# Side chain changes in a minibinder against a CobE/GbiG domain protein

Our target is a CobE/GbiG C-terminal domain-containing protein from Chromatiaceae.

Target sequence: MAQFPFPSQYSTGERPPTVAIGIGCMRGIALATLEAAVDAALRGLGPVTVIALASIERRRDEPALWQLARSHGWPLWFFSADELAVIPVARPSPSLLRSIGTASVAEAAALLAANRNGLAADPNGAPGEPPQLLVEKQAHQGVDGKWVTVAVAGIGPRP

Starting minibinder: MNKEEKIKAKNEIIQNAKDLLKEAKEKGEADDDISDDANFLKGVLFGMFPEEVTKEDFKEFYSIHSQIMDYHKIYLKKKKENQ

Folding the sequences together gives this model.
């Protein structure tokens, strides 16, 4: 019996999950540091479709963020501190008292970008599943001692 | 990261904070970018390396961070006066 269906019961018929990547970083962050952090964050997810790279508006002038987005063909979005501040408020978290200043930027930006792009809800009013963190905040240090944090949000099937 | 690498990272974060304070002192104020970096370092230190922070490290970082925030208040006061 020539039988071997492609192992379709798990992944055939599913598109790769769509995700948003959130970045927090120090001024002057290097592209190599960003690339290492993003590669590490995405490695555990398997194939994904990245719909946005996102960060806080105060980092709009960081050339490495634009270079990262350009090299991958990813849209780059920036959110104000006020926009990012309200994201965790919609979700109770007992750990918010351990407040992580800019480090929470990565998670909030990822969630907001995923939600804004319609991953969470039908834009015509039908309820959708809210986005969730697929990769919780990770921190990476570059050779120059500067830090980046990365988080990934989406709804798609988890690997 | 093994324990030694985490301790090194924790120490480097504290050094980054010292460098930020030096910058604020040289400028006589800490603008929004310096303040943001200080808060970012706080988040990384306590969110990612809490087990590596000694009591002495906590006191040192808190002192540095508080001083940076004091310089940020100088900046905010000047900004308000210029409105």
């Amino acid at each position: 019996m020539a039988q071997f269906p492609f192992p379709s019961q798990y992944s055939t018929g599913e598109r790769p999950p769509t995700v948003a990547i959130g970045i927090g970083c120090m001024r002057g962050i290097a592209l190599a540091t960003l690339e290492a952090a993003v590669d590490a964050a995405l490695r555990g997810l398997g194939p994904v479709t990245v719909i946005a790279l996102a960060s806080i508006e105060r980092r709009r002038d960081e050339p490495a963020l634009w270079q990262l987005a350009r090299s991958h063909g990813w849209p780059l979005w920036f959110f104000s501190a006020d926009e990012l501040a309200v994201i965790p408020v919609a979700r109770p978290s007992p750990s918010l008292l351990r407040s992580i200043g800019t480090a929470s930027v990565a998670e909030a930006a990822a969630l907001l970008a995923a939600n804004r792009n319609g991953l969470a809800a039908d834009p015509n009013g039908a309820p959708g599943e809210p986005p969730q963190l697929l990769v919780e905040k990770q921190a990476h240090q570059g050779v120059d001692g500067k830090w980046v944090t990365v988080a990934v949000a989406g709804i798609g099937p988890r690997p | 990261m093994n324990k030694e690498e985490k301790i090194k990272a924790k120490n480097e974060i504290i050094q980054n904070a010292k460098d930020l304070l030096k910058e604020a002192k040289e400028k006589g104020e800490a603008d929004d970018d310096i303040s943001d970096d200080a808060n970012f370092l706080k988040g990384v230190l306590f969110g990612m390396f809490p087990e590596e922070v000694t009591k002495e490290d906590f006191k040192e970082f808190y002192s540095i961070h508080s001083q940076i925030m004091d310089y940020h208040k100088i900046y905010l006061k000047k900004k308000k006066e210029n409105q």

Every structure and every shift in binding here comes from a computer model's assessment of the interface, not from measurement.

## p.Glu12Ser

We begin in the binder's first helix, where Glu12 hydrogen bonds to target Gln141, and shorten it to serine. This variant is predicted to bind more tightly and becomes the best design so far. Ser12 keeps the hydrogen bond, so a small, neutral side chain may do the same job with less flexibility to lose.

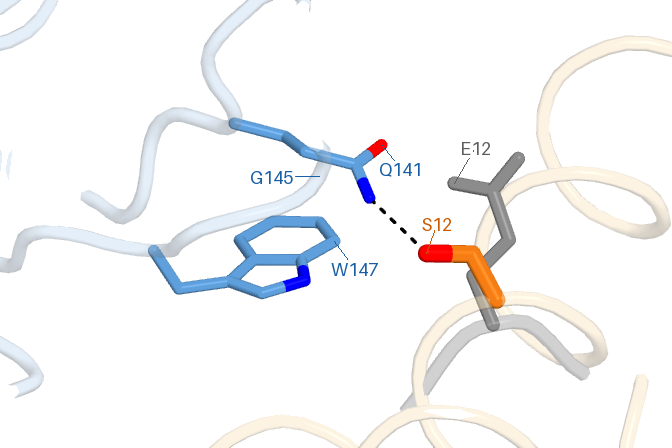
Here is p.Glu12Ser, with the old side chain gray, the new one orange, and target Gln141, Gly145 and Trp147 blue. Dashes in these pictures mark polar contacts in a single prediction; the discussion ignores those that don't recur across predictions.

## p.Val44Tyr

In the binder's second helix, Val44 rests against target Trp147. We make it tyrosine. Predicted affinity decreases sharply, and valine stays. The model cannot place this binder reliably, so we have no new contacts to inspect. The ring is probably too large for the space.

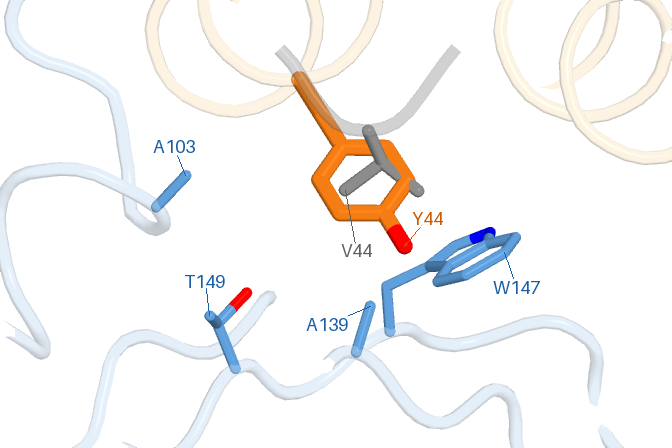
We see p.Val44Tyr with target Ala139, Trp147 and Thr149.

## p.Lys42Leu

Binder Lys42, in the same helix, has no consistent partner on the target at this stage. Changing it to leucine is predicted to be harmless, with no gain, so we keep lysine. Leucine finds no partner either, which may be why losing the charge matters little.

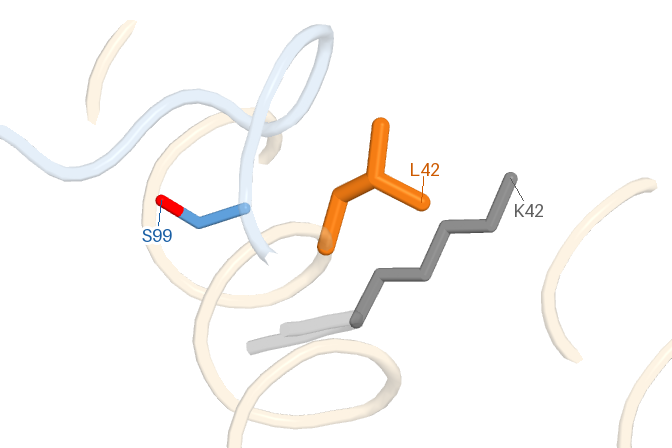
The change p.Lys42Leu appears with target Ser99.

## p.Met48Tyr

Farther along, binder Met48 lies against target Lys137, Gln138 and Ala139. What does tyrosine do here? Predicted affinity is essentially unchanged, and methionine remains. Tyr48 covers the same residues and adds a hydrogen bond to the backbone of Lys137. Apparently a ring fits, but the added bond brings no net benefit.

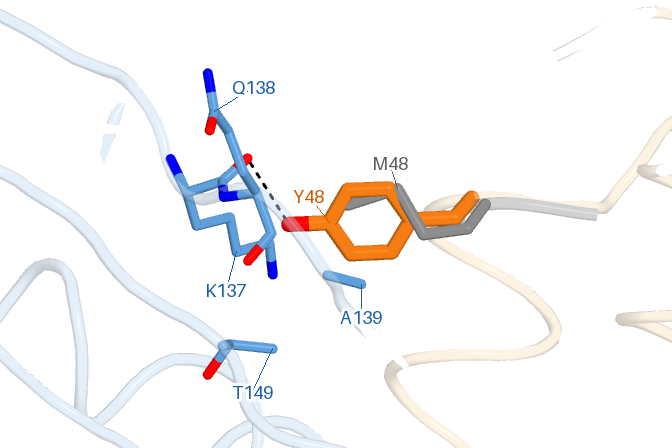
Target Lys137, Gln138 and Ala139 are drawn with p.Met48Tyr.

## p.Phe40Tyr

Now consider binder Phe40, also in the second helix, nestled among target Gly24, Cys25, Met26, Trp147, Val148 and Thr149. Tyrosine adds just a hydroxyl. The variant is predicted to bind more weakly, and we set it aside.

Tyr40 hydrogen bonds to the backbones of target Gly24 and Thr149 and to the Thr149 side chain, but the binder shifts and the ring loses Val148. Accommodating the hydroxyl seems to cost more than those bonds repay.

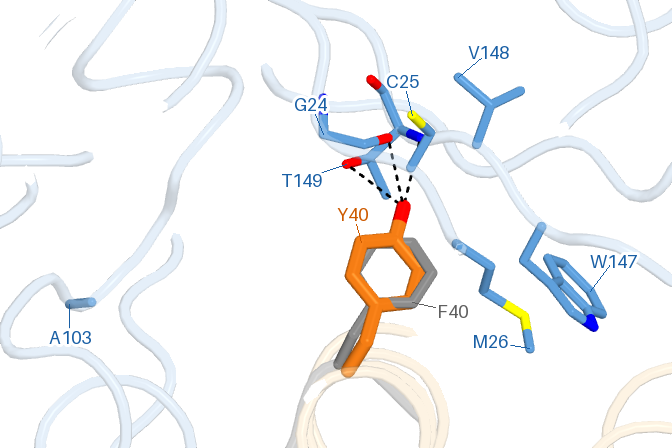
This is p.Phe40Tyr among target Gly24, Cys25, Met26, Trp147, Val148 and Thr149.

## p.Gly43Asp

One helical turn away, binder Gly43 makes no lasting contact with the target. We replace it with aspartate. Predicted affinity increases greatly, and we carry the change forward. Asp43 forms a salt bridge with Lys137 in a target loop. That charge pairing is the likely reason, although replacing a flexible glycine may also steady the helix.

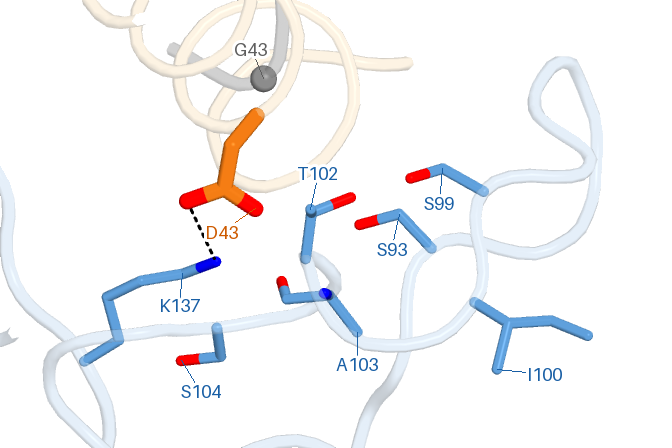
We view p.Gly43Asp with target Thr102, Ser104 and Lys137.

## p.Asp37Ala

Earlier in the second helix, binder Asp37 touches target Met26 and Arg27, hydrogen bonds to the Arg27 backbone, and forms salt bridges with Arg27 and Arg59. Alanine here is predicted to be harmful, so aspartate stays.

Ala37 only grazes target Met26. Binder Asp33 picks up a salt bridge to target Arg27, and binder Lys27 no longer sits near that like charge, but binder Asp43 loses its bridge to target Lys137. The compensation appears too small to replace the missing carboxylate.

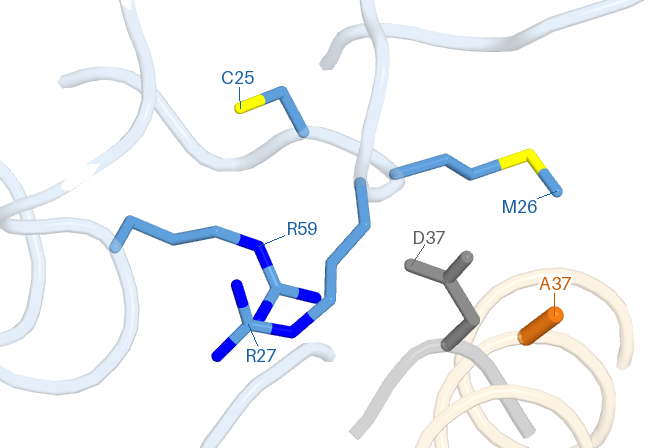
Here p.Asp37Ala appears with target Met26, Arg27 and Arg59.

## p.Val44Phe

We return to binder Val44, against target Trp147, and try phenylalanine. This variant is predicted to bind far more weakly and is dropped. Again, no dependable arrangement of the complex emerges. Since phenylalanine lacks tyrosine's hydroxyl, aromatic bulk is the likelier problem in both variants.

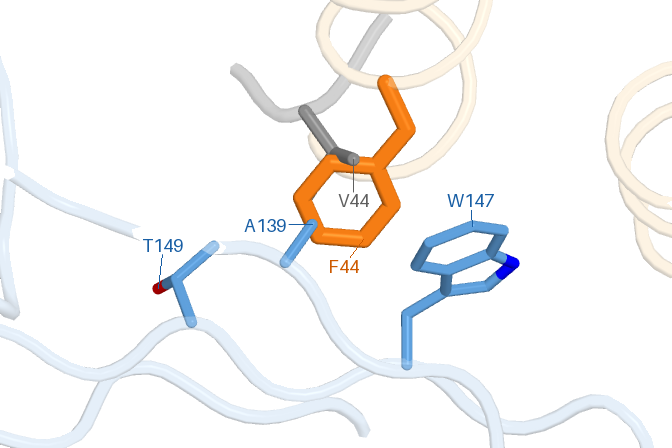
Target Ala139, Trp147 and Thr149 accompany p.Val44Phe.

## p.Asn16Leu

In the first helix, binder Asn16 hydrogen bonds to target Trp147. We substitute leucine, similar in size but nonpolar. The change is predicted to be helpful and joins the best design so far. Leu16 settles against target Met26, while binder Asp43 gains contact with target Ser104. Hydrophobic packing on the methionine seems worth more than the hydrogen bond it replaces.

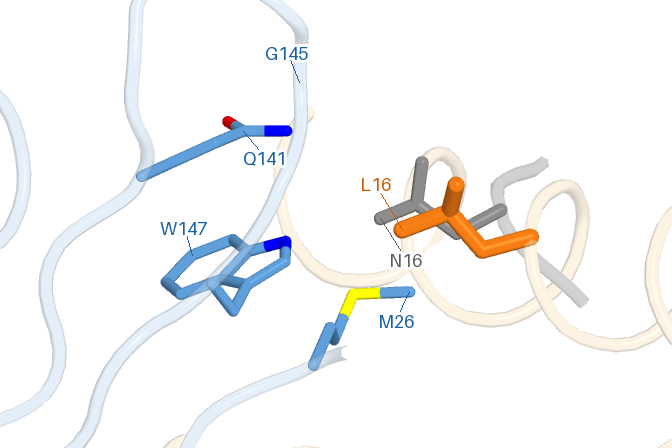
This view shows p.Asn16Leu with target Met26 and Trp147.

## p.Asp43Glu

Binder Asp43 now touches target Ser104 and pairs with target Lys137. Glutamate extends it by one carbon. Predicted affinity holds about level, and we retain aspartate. Glu43 keeps those contacts, including the salt bridge, and adds a hydrogen bond to Ser104. This suggests that the negative charge matters more than its exact reach.

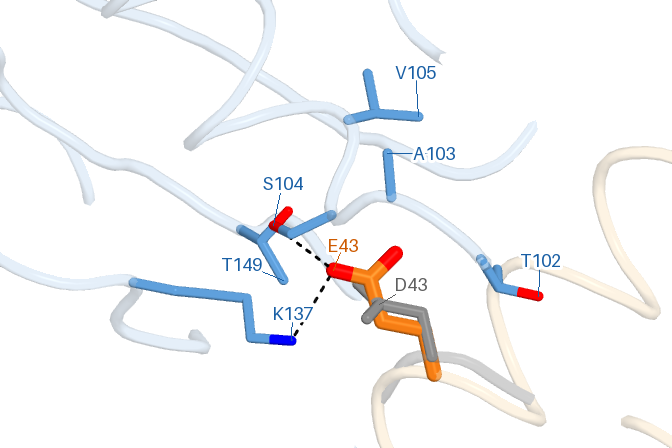
We see p.Asp43Glu with target Ser104 and Lys137.

## p.Phe46Tyr

Binder Phe46, in the second helix, leans on target Leu97 and Ile100. With tyrosine in its place, the variant is predicted to bind about as tightly, and phenylalanine stays. Tyr46 has no persistent contact with the target, so the original packing may contribute little.

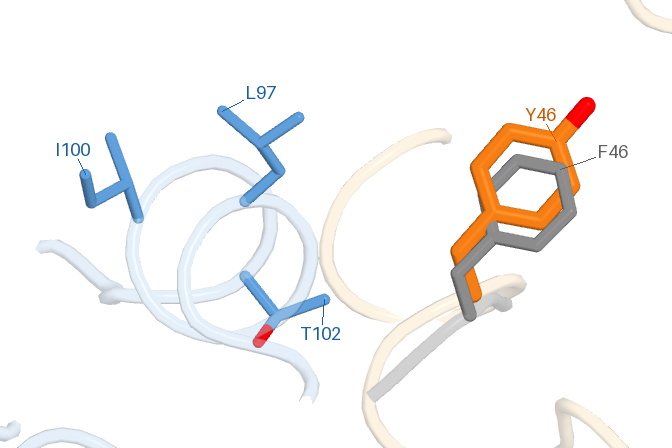
The change p.Phe46Tyr is drawn with target Leu97, Ile100 and Thr102.

## p.Gly47Thr

Next door, binder Gly47 just brushes target Lys137. We give it a threonine side chain. Predicted affinity increases, making this the best design so far. Thr47 hydrogen bonds to Lys137, while binder Asp43 loses its contact with target Ser104. A second polar partner for the lysine plausibly explains the gain.

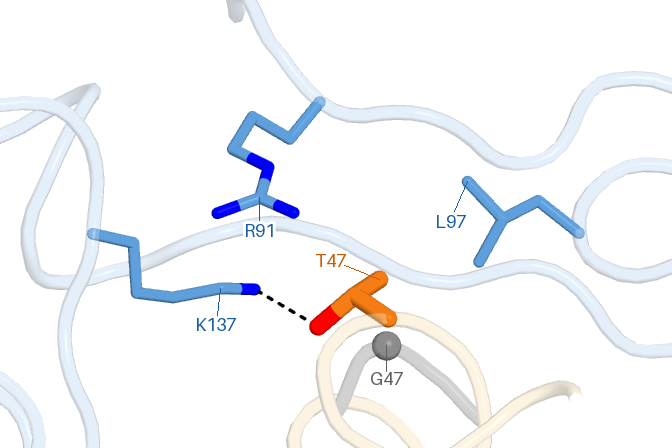
Here is p.Gly47Thr with target Arg91, Leu97 and Lys137.

## p.Ile13Trp

Back in the first helix, binder Ile13 sits against target Trp147. Suppose it becomes a tryptophan too. The change is predicted to be very harmful, and we keep isoleucine.

Trp13 hardly meets Trp147, and the binder shifts. Binder Ala9 loses Trp147, and binder Thr47 and Met48 lose their contacts with target Lys137. Binder Asp36 and Asn39 now touch target Ile100 and Ser99, respectively, while binder Lys42 approaches the like charge of target Arg98. The large ring probably pushes the binder out of its preferred position.

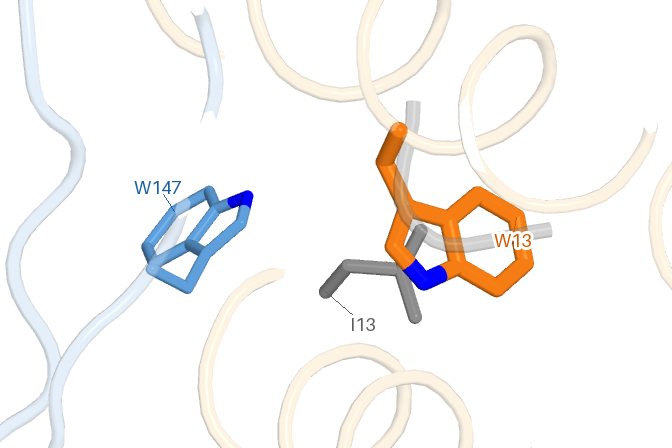
Target Trp147 is shown with p.Ile13Trp.

## p.Asp43Ala

In the best design so far, binder Asp43 touches target Thr102 and bridges to target Lys137. We trim it to alanine. Predicted affinity decreases steeply, so aspartate remains. Ala43 makes only glancing contact with target Ile100 and Lys137. Alanine favors helices, so helix stability alone is unlikely to explain aspartate's advantage over glycine. Together with the glutamate result, this points to charge.

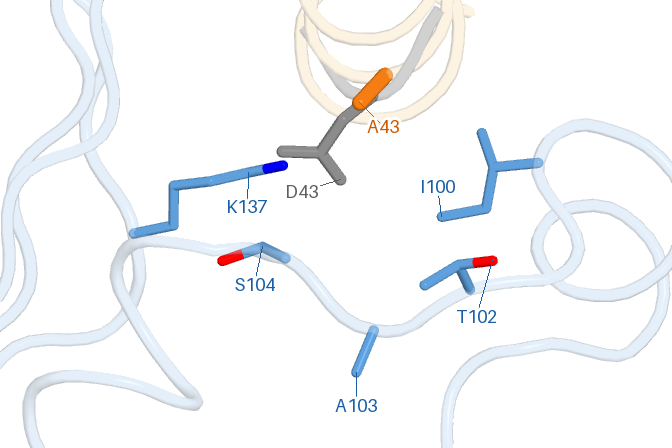
We view p.Asp43Ala with target Ile100, Thr102 and Lys137.

## p.Asp37Pro

Binder Asp37 still touches target Met26 and pairs with target Arg27 and Arg59. This time we put in proline. The variant is predicted to bind much more weakly and is set aside.

Pro37 scarcely reaches Met26. Binder Asp33 again bridges to target Arg27, and binder Lys27 is no longer near that arginine, but the salt bridges from binder Glu23 to target Arg27 and binder Asp32 to target Arg58 disappear. Like alanine, proline removes the carboxylate. It may also distort the helix, which would explain the larger penalty.

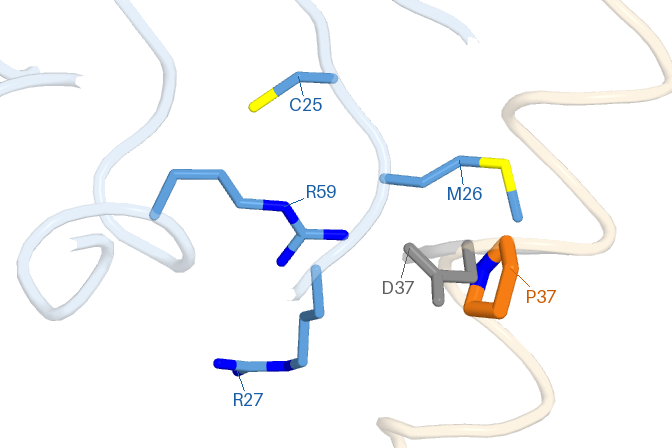
This is p.Asp37Pro with target Met26, Arg27 and Arg59.

## p.Leu41Ile

Binder Leu41, in the second helix, contacts target Met26. Its isomer isoleucine is predicted to be harmless but no better, so leucine stays. Ile41 preserves the Met26 contact, probably the main requirement here. Elsewhere, binder Asn39 meets target Ser99, binder Lys42 touches target Ser95 and nears the positive Arg98, and binder Asp33 loses its bridge to target Arg59, with no evident net effect.

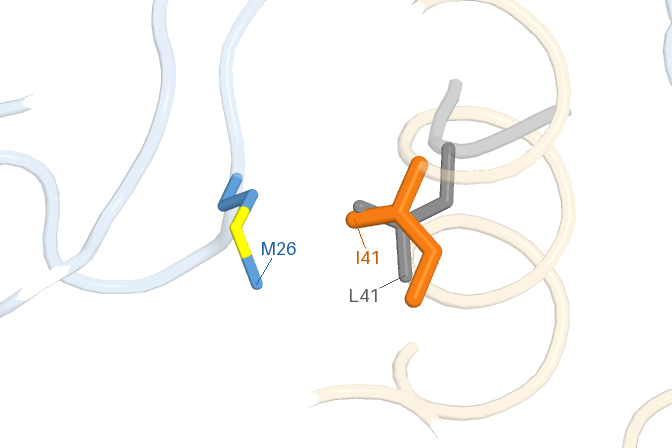
Target Met26 appears with p.Leu41Ile.

## p.Tyr62Trp

In the binder's third helix, Tyr62 has no regular contact with the target. We enlarge it to tryptophan. Predicted affinity stays about the same, and we keep tyrosine. Trp62 merely skims target Ser99, presumably too lightly to matter.

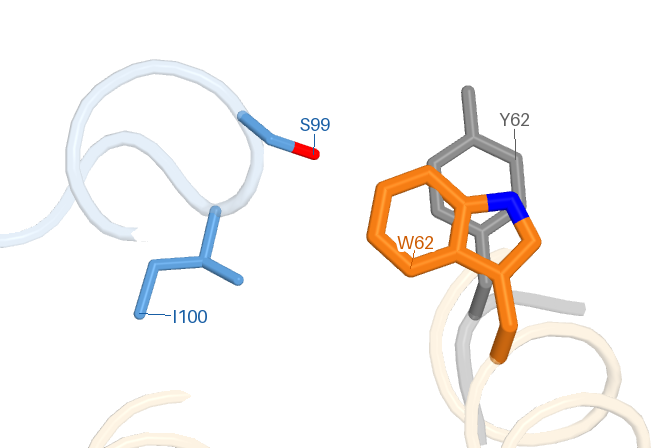
We see p.Tyr62Trp with target Ser99 and Ile100.

## p.Phe58Tyr

Also in the third helix, binder Phe58 rests on Leu96 and Ile100 in a target helix. Changing it to tyrosine is predicted to be neutral, and phenylalanine is retained. Tyr58 holds neither contact consistently, which suggests that this patch is peripheral.

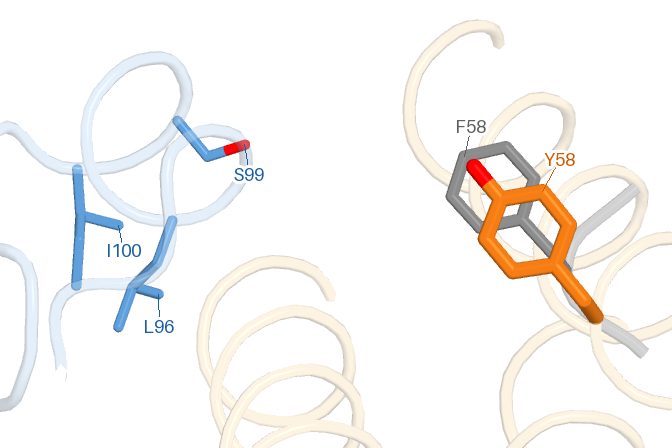
Here p.Phe58Tyr is drawn with target Leu96, Ser99 and Ile100.

## p.Glu12Ser/p.Asn16Leu/p.Gly43Asp/p.Gly47Thr

The best design overall carries these four changes. It is predicted to bind far more tightly than the starting design, and its interface is modelled with confidence.

Final sequence: MNKEEKIKAKNSIIQLAKDLLKEAKEKGEADDDISDDANFLKDVLFTMFPEEVTKEDFKEFYSIHSQIMDYHKIYLKKKKENQ

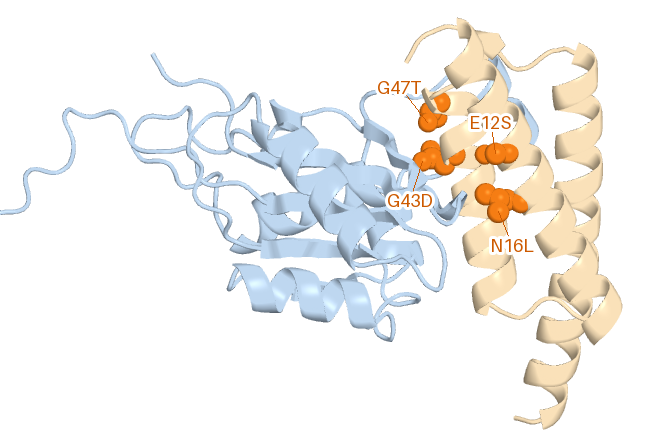
The whole complex shows the target in pale blue and the binder in pale orange, with the side chains of p.Glu12Ser/p.Asn16Leu/p.Gly43Asp/p.Gly47Thr as orange spheres.

So what does this target want from a binder? The predictions favor a closely fitted nonpolar center. Binder Ala9, Ile13, Val44 and Phe49 gather around target Trp147, binder Leu16 and Leu41 cover target Met26, and binder Phe40 touches both. Isoleucine serves equally well at position 41.

Around that center, they favor acidic side chains facing the target's positive loops. Binder Asp37 engages target Arg27 and Arg59, with binder Glu23, Asp32, Asp33 and Asp36 adding bridges to those arginines and target Arg58. Target Lys137 is best served by aspartate or glutamate at binder position 43 and a hydrogen bond from threonine at 47. For target Gln141, a small serine at binder position 12 is preferred to glutamate.

The changes tried at binder positions 42, 46, 48, 58 and 62 make little predicted difference. What the predictions tell us to avoid is aromatic bulk at 13 or 44, a hydroxyl on the ring at 40, proline at 37, and loss of the negative charge at 37 or 43.